The target is a PadR family transcriptional regulator from Alphaproteobacteria, or possibly one domain of it: MLTTNEQMVMLAISRCGRQAYGLSIQDEMKAHGHAMTLGVLYTVLARLERRQLVHHRDGDATPERGDRAKRFYALTGAGARELRGVLRILDGLRSGPYAPQGA

The starting design is a 73-residue minibinder: DDDDEEEIDMDELIEIIEMALSDFMGSKKVKEIVKELKAKGSIEAYEEAADKIGDEDEELYKYLKSKIEAVKQ

In silico complex, binder last:
Amino acid sequence: MLTTNEQMVMLAISRCGRQAYGLSIQDEMKAHGHAMTLGVLYTVLARLERRQLVHHRDGDATPERGDRAKRFYALTGAGARELRGVLRILDGLRSGPYAPQGA
Amino acid sequence: DDDDEEEIDMDELIEIIEMALSDFMGSKKVKEIVKELKAKGSIEAYEEAADKIGDEDEELYKYLKSKIEAVKQ
């Protein structure tokens, strides 16, 4: 089962696409109203990676970033399936005539 | 969602420091630093790595120092 922090981090990774690194993941969550500290974020990422729900690659330098390579994260196939499963349950529970946000 | 208050083990601490170094330093320097940290394996080496992060993000530095102290117990 995914914790709330795990769900948020995995969603932020998905929204960042191929540019998901620690600071960009944090910025994505902040843009949606969630100010997760980097310490908490890194702890969540480490645990997701141990569970093989997320993996990383060391990015090569790009022209836009100069020669500073970063660690990029992506959901694994298992991670994407776990996240979709939770979101489907949440969407079902949130839907209906009395849903607080019209989900 | 009290992940920041859970105990972390030494392997998690290594990964967290590695992630922090990767965000704030170039990846070539990170690989060298991490290689030395793993070779030394001492908690004191990880404290030195956290100190390098301290100039970049004070809240992260405080988090790392707190977790390093918890691991020492």

The site centres on a helical stretch of the target, where Leu38, Gly39, Tyr42, Thr43, Leu45 and Ala46 form a largely nonpolar surface. Gly22 and Leu23 lie beside it, and Arg47, Arg50, Arg68, Lys70 and Arg71 supply positive charge. The binder meets this site with its acidic N-terminal loop, its first helix and part of its fourth.

All structures and binding outcomes here are computer predictions, and none has been measured. Each candidate carries one or more mutations in the binder and is compared with the template, the best design up to that point.

The first candidate changes glutamate 18 to aspartate and tyrosine 63 to histidine, which seems to diminish predicted affinity. The shorter Asp18 keeps a salt bridge to the target's Arg71 but stops packing against it, and binder Glu15 loses its own bridge to that arginine. His63 preserves the tyrosine's contacts with target Gly39 and Thr43 and adds a hydrogen bond to the Gly39 backbone. Either mutation could be responsible, and neither is kept.

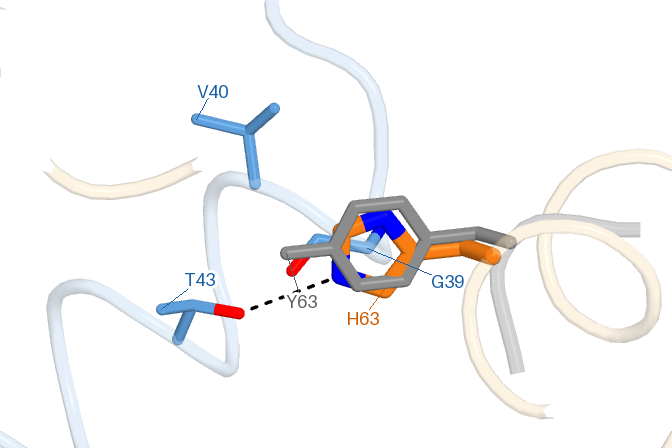
Tyrosine 63 to histidine beside target Gly39, Val40 and Thr43, with the old side chain gray, the new one orange and target residues blue. These views use one predicted model apiece and draw its polar contacts as dashes; the text counts only contacts that most of the models share.

Predicted affinity after changing isoleucine 8 to arginine, aspartate 23 to asparagine and aspartate 57 to valine turns out much lower, and no reliable bound arrangement emerges. Positions 8 and 57 only graze the target, whereas Asp23 packs against target Gly22, Leu23 and Tyr42 and hydrogen bonds to Tyr42 and Lys70. That makes its lost charge a suspect, although all three mutations also make the binder less negative opposite a positive site.

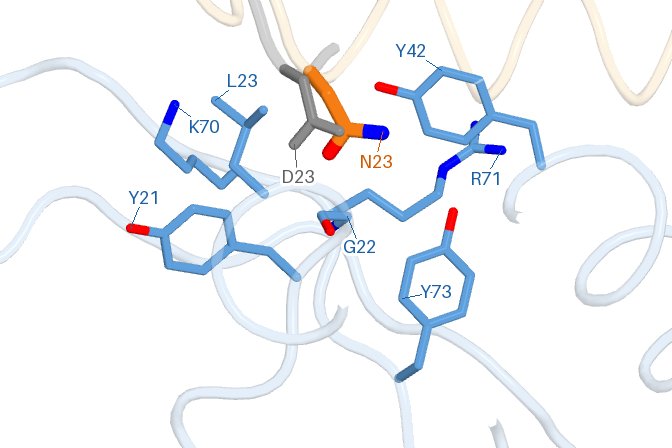
Aspartate 23 to asparagine, overlaid on the template's pose, near target Gly22, Leu23, Tyr42 and Lys70.

A candidate with glutamate 7 to glutamine, isoleucine 16 to serine and leucine 60 to isoleucine is expected to come out far behind the template. It too has no dependable pose. In the template, Ile16 and Leu60 both rest on the target's Tyr42. Serine removes much of that nonpolar surface and isoleucine reshapes another part, which may together undo the fit.

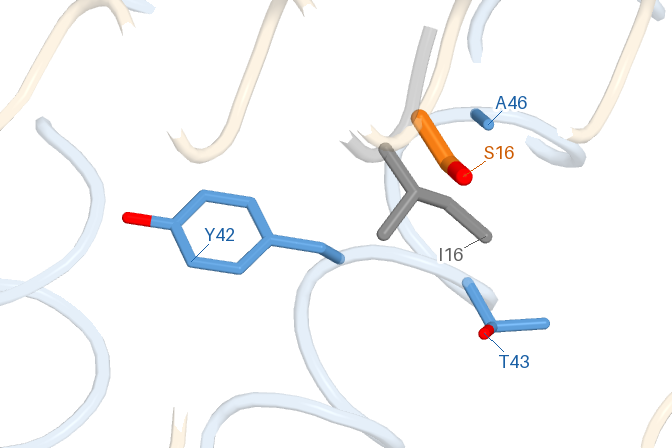
Isoleucine 16 to serine, with target Tyr42, Thr43 and Ala46.

Changing glutamate 18 to threonine and phenylalanine 24 to tyrosine seems to leave predicted affinity intact, so the template stays. Thr18 gives up the salt bridge to target Arg71, suggesting that this pairing is dispensable. Tyr24 still lies against target Leu38 but loses the backbone hydrogen bond to Arg68, while binder Ser27 gains a bond to the backbone of target Asp67.

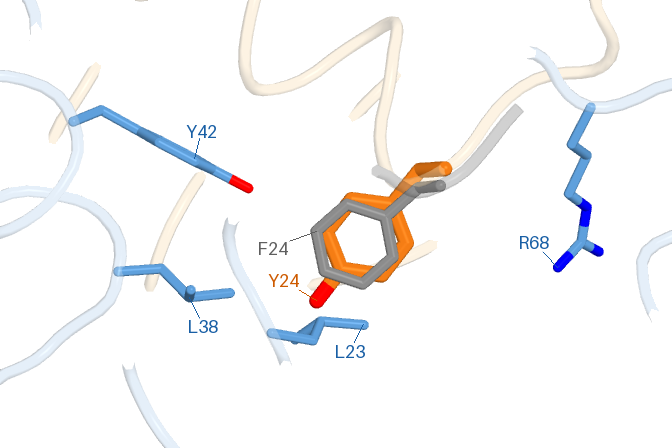
Phenylalanine 24 to tyrosine among target Leu23, Leu38, Tyr42 and Arg68.

Computed affinity following aspartate 1 to glycine is essentially unchanged. The binder's first residue loses its contact with target Thr3, and farther away binder Ser27 and Lys31 pick up contacts with target Asp58. Chain ends are often mobile, which may be why this one matters little. The mutation is not retained.

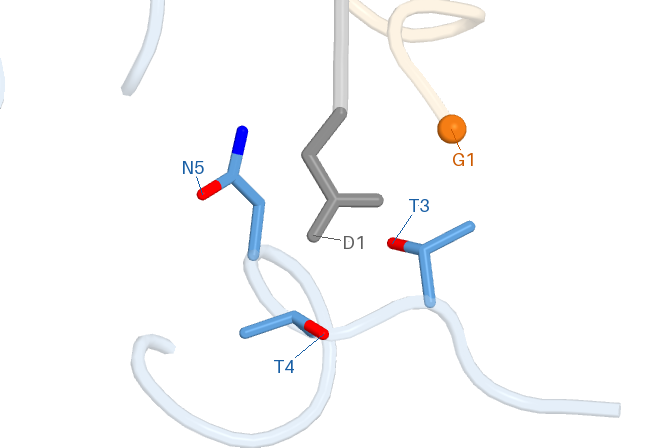
Aspartate 1 to glycine near target Thr3, Thr4 and Asn5.

If aspartate 3 to serine, aspartate 4 to glutamate and leucine 60 to alanine are tested together, they should fall far behind the template in predicted binding. The two loop residues have only faint contacts to lose. Leu60, however, covers the target's Leu38 and Tyr42, and alanine is too short to do so. That missing hydrophobic bulk is the likeliest cause.

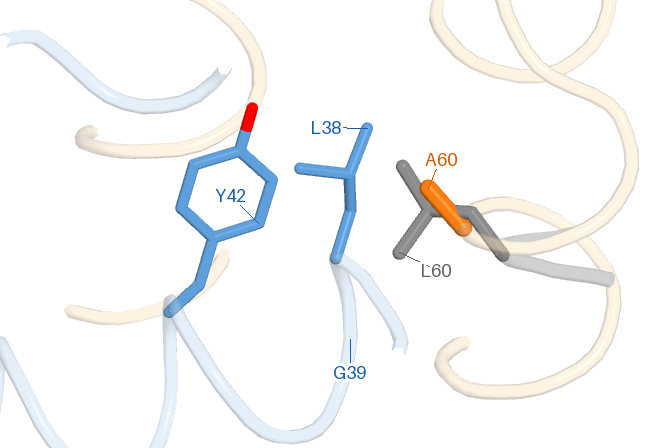
Leucine 60 to alanine opposite target Leu38, Gly39 and Tyr42.

Combining aspartate 11 to asparagine, leucine 60 to arginine and tyrosine 63 to proline seems to diminish predicted affinity sharply, leaving no credible model of the complex. Arginine puts a charge where leucine meets the target's nonpolar Leu38 and Tyr42. Proline removes the ring lying over target Gly39 and may distort the binder's fourth helix. Either could be enough.

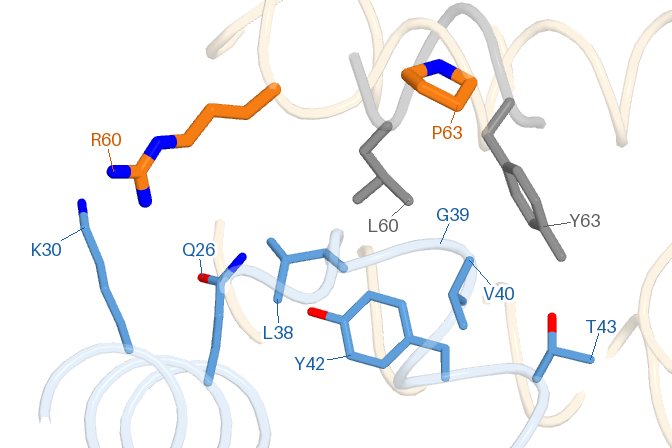
Leucine 60 to arginine and tyrosine 63 to proline, overlaid on the template's pose, near target Leu38, Gly39, Tyr42 and Thr43.

With glutamate 7 to valine, glutamate 12 to asparagine and serine 22 to alanine, predicted affinity turns out about the same, and the template stands. Asn12 replaces salt bridges to target Arg47 and Arg50 with a hydrogen bond to Arg50. Val7 and Ala22 give up hydrogen bonds to target Arg47 and Arg71, respectively. Binder Asp3 now pairs with Arg47, so the many acidic residues here may be able to cover for one another.

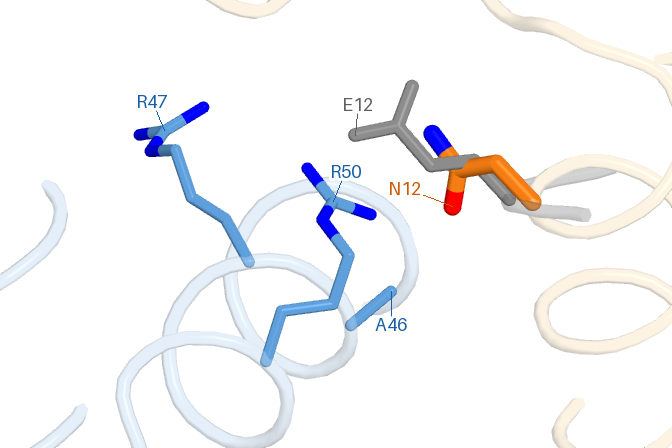
Glutamate 12 to asparagine beside target Ala46, Arg47 and Arg50.

Changing aspartate 3 to glutamine and aspartate 23 to phenylalanine is predicted to put the candidate far behind the template. Position 3 loses only a glancing contact. Phe23 still touches the target's Leu23 but loses the hydrogen bonds to Tyr42 and Lys70, and neighbouring binder Phe24 leaves target Leu38. Together with the asparagine candidate, this suggests a spot that needs a compact, negatively charged side chain.

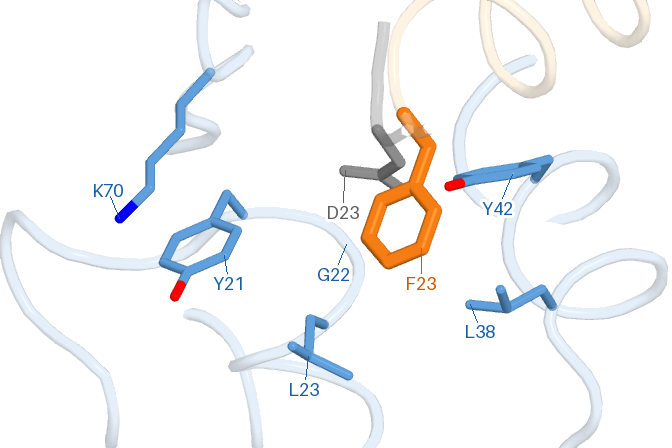
Aspartate 23 to phenylalanine among target Gly22, Leu23, Leu38, Tyr42 and Lys70.

Isoleucine 16 to histidine, on its own, seems to cut predicted affinity greatly. Histidine stays against the target's Thr43 but no longer packs on Tyr42, and salt bridges from binder Asp9 and Glu12 to target Arg50 and Arg47 disappear. A flat, polar ring apparently cannot stand in for a branched hydrocarbon here.

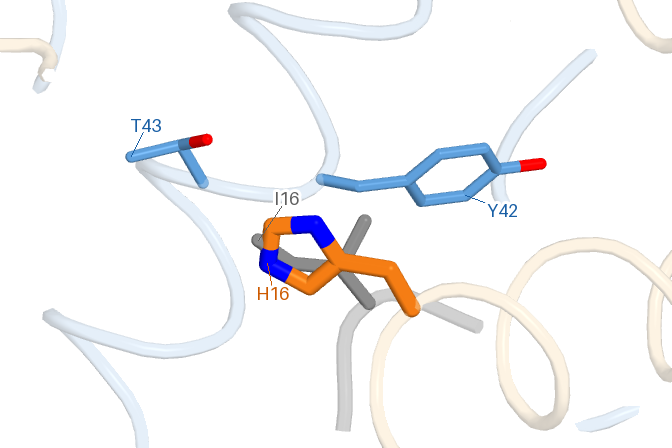
Isoleucine 16 to histidine beside target Tyr42 and Thr43.

Predicted affinity following aspartate 1 to leucine, aspartate 3 to serine and glutamate 12 to tryptophan turns out lower. Trp12 packs against target Thr43 and Arg50, but the glutamate's salt bridges are gone and both loop positions lose touch with the target. Since asparagine is tolerated at position 12, the trouble may be tryptophan's bulk or the combined loss of negative charge.

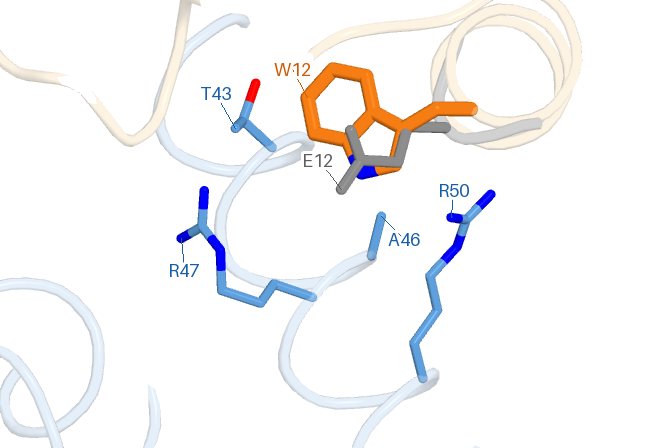
Glutamate 12 to tryptophan, with target Thr43, Ala46, Arg47 and Arg50.

If methionine 19 to isoleucine is tested, it should come out ahead in predicted binding, and this candidate becomes the template. Isoleucine keeps the packing against target Tyr42, Leu45 and Ala46, though in this model it falls short of Tyr73, and binder Glu15 loses its salt bridge to target Arg71. With no contact added, the contacts alone do not explain the gain. Perhaps a compact, less flexible side chain suits this nonpolar patch better.

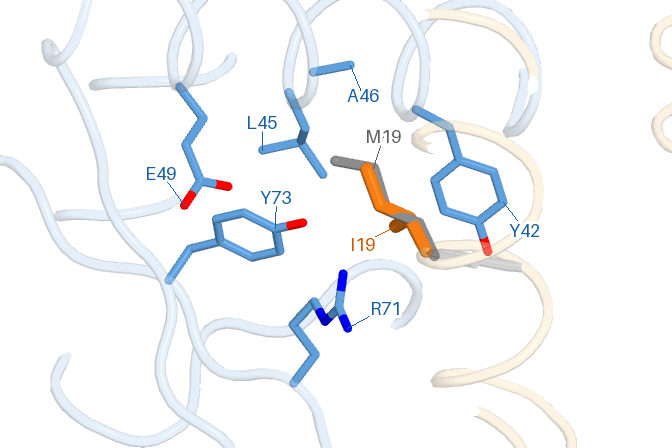
Methionine 19 to isoleucine among target Tyr42, Leu45, Ala46 and Tyr73.

Changing alanine 20 to leucine and tyrosine 63 to phenylalanine seems to weaken predicted binding severely. Leu20 sits against the target's Tyr42 as alanine does, but is much larger. Phe63 stays on target Gly39 and loses the hydrogen bond to Thr43. Salt bridges from binder Glu6, Asp9 and Glu18 also vanish, which could mean that the leucine pushes the binder out of position, though this pair cannot separate the two mutations.

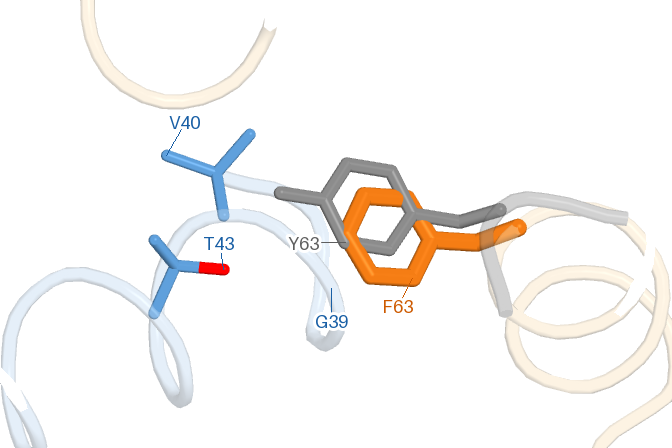
Tyrosine 63 to phenylalanine near target Gly39, Val40 and Thr43.

Computed affinity after glutamate 6 to glycine and glutamate 15 to alanine turns out higher, and both mutations join Ile19 in the template. Gly6 gives up a salt bridge to target Arg47, while neighbouring binder Glu5 gains contacts with target Asn5, Thr43 and Val44. Ala15 merely brushes target Ala46, much as the glutamate did. Glycine may let the loop settle differently, and alanine may stabilize the helix, but neither can be credited alone.

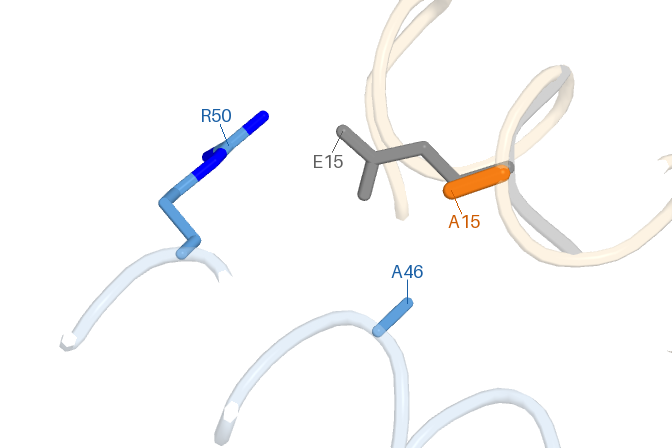
Glutamate 15 to alanine beside target Ala46 and Arg50.

Alanine 70 to arginine is expected to come out level with the template and is not adopted. This position in the binder's fourth helix makes no lasting contact with the target as either residue, so the added charge has no partner there.

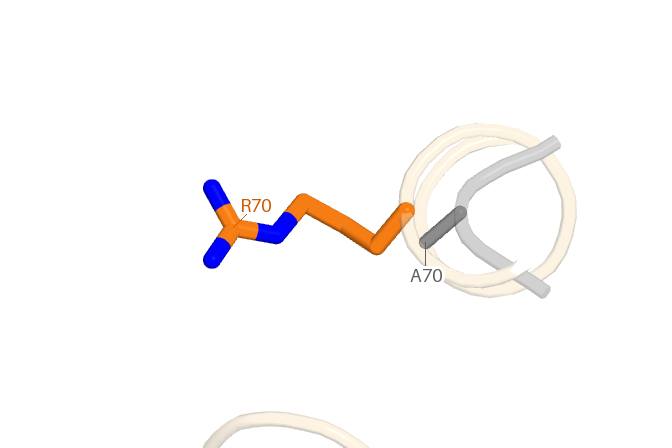
Alanine 70 to arginine, with no target residue close enough to draw.

Changing isoleucine 16 to valine, glycine 26 to proline and tyrosine 63 to phenylalanine seems to enhance predicted affinity, and all three enter the template. Unlike histidine, valine keeps the packing on both Tyr42 and Thr43 of the target. Pro26 only skims target Ala69 and may stiffen the binder's loop. Phe63 covers target Gly39 without bonding to Thr43. The credit cannot be divided, but phenylalanine is evidently acceptable here, which points to Leu20 as the problem in the earlier pair.

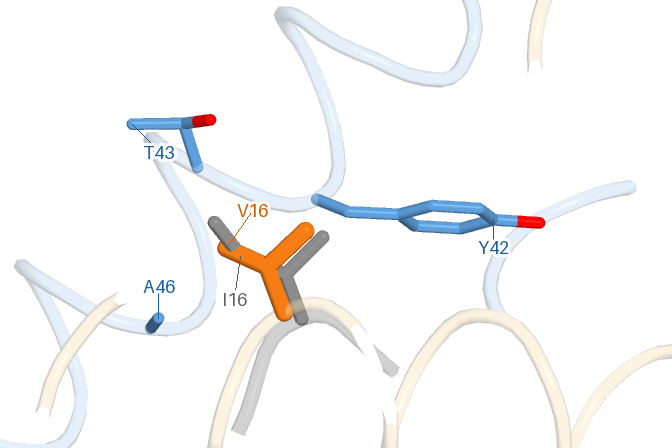
Isoleucine 16 to valine against target Tyr42, Thr43 and Ala46.

Predicted affinity following aspartate 11 to glutamate, serine 27 to lysine and lysine 72 to histidine shows no real change, so none is kept. The longer Glu11 reaches target Arg50, and Lys27 turns a hydrogen bond with target Asp58 into a salt bridge. Position 72 stays out of contact. Charge pairs at an interface's edge compete with water, which may explain why they add so little.

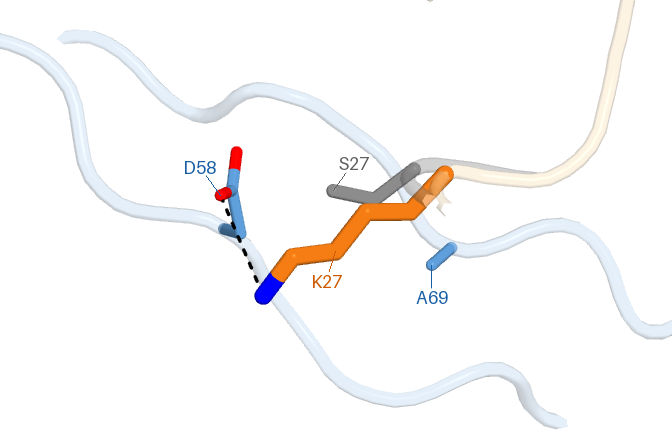
Serine 27 to lysine near target Asp58 and Ala69.

If tyrosine 46 to phenylalanine is tested, its predicted binding should match the template's. Neither ring, in the binder's third helix, engages the target. Binder Glu5 and Glu12 loosen their contacts with target Arg47 and Arg50 at no apparent cost, and the template is unchanged.

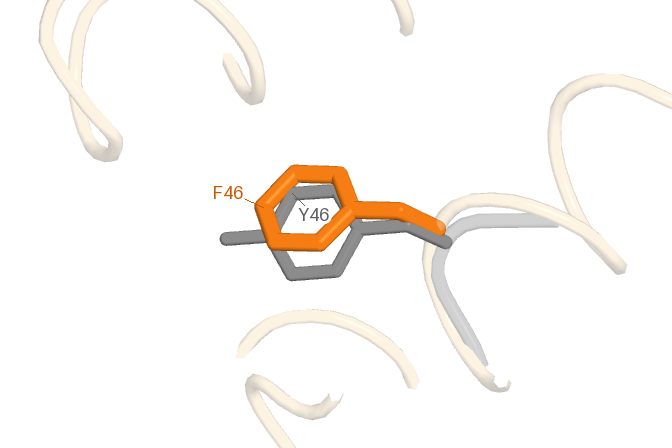
Tyrosine 46 to phenylalanine, with no target residue within drawing range.

Changing glutamate 7 to proline and glutamate 69 to arginine seems to leave predicted affinity where it is, and neither is carried forward. Position 7 bonds to target Arg47 through its backbone, an interaction that proline preserves. Position 69 does not reach the target with either charge.

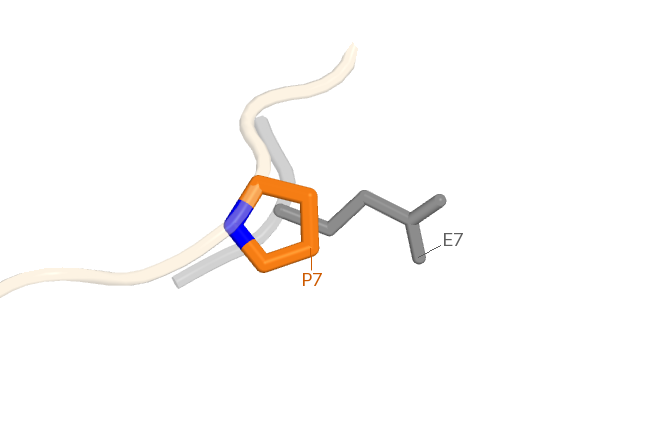
Glutamate 7 to proline, shown with no target residue near enough to include.

The best design overall therefore carries Gly6, Ala15, Val16, Ile19, Pro26 and Phe63. It has a confidently modelled interface and is predicted to bind far better than the starting design: DDDDEGEIDMDELIAVIEIALSDFMPSKKVKEIVKELKAKGSIEAYEEAADKIGDEDEELYKFLKSKIEAVKQ

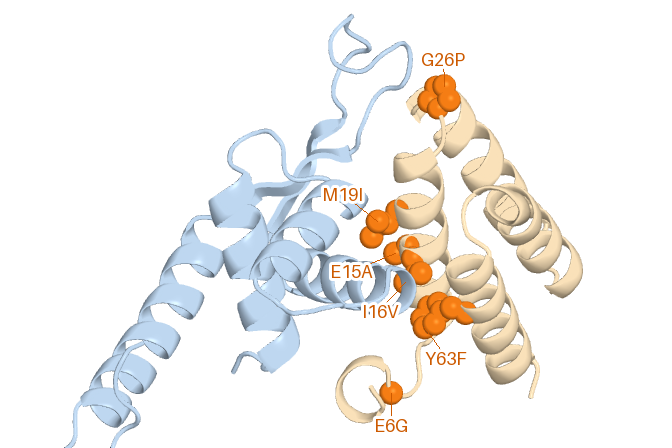
The final complex, with the target pale blue, the binder pale orange and the side chains that differ from the start as orange spheres.

Against this target, the predictions favor a close nonpolar fit around its Tyr42. On the binder, that means valine or isoleucine at 16, isoleucine at 19, a small alanine at 20 and leucine at 60, with an aromatic ring at 63 over the target's Gly39. Isoleucine 19 is the only improvement isolated in a single mutation. The predictions also favor keeping aspartate at 23, where it hydrogen bonds to the target's Tyr42, to the backbone of Gly22 and Leu23, and to Lys70.

Around this core, binder Asp9, Glu12 and Glu18 complement the target's Arg47, Arg50 and Arg71, but individual salt bridges appear expendable and extra ones bring no predicted gain. The changes to avoid are polar residues at 16, added bulk at 12 or 20, replacement of Asp23 or Leu60, and proline at 63. Apart from histidine at 16, these warnings are inferred from combined mutations.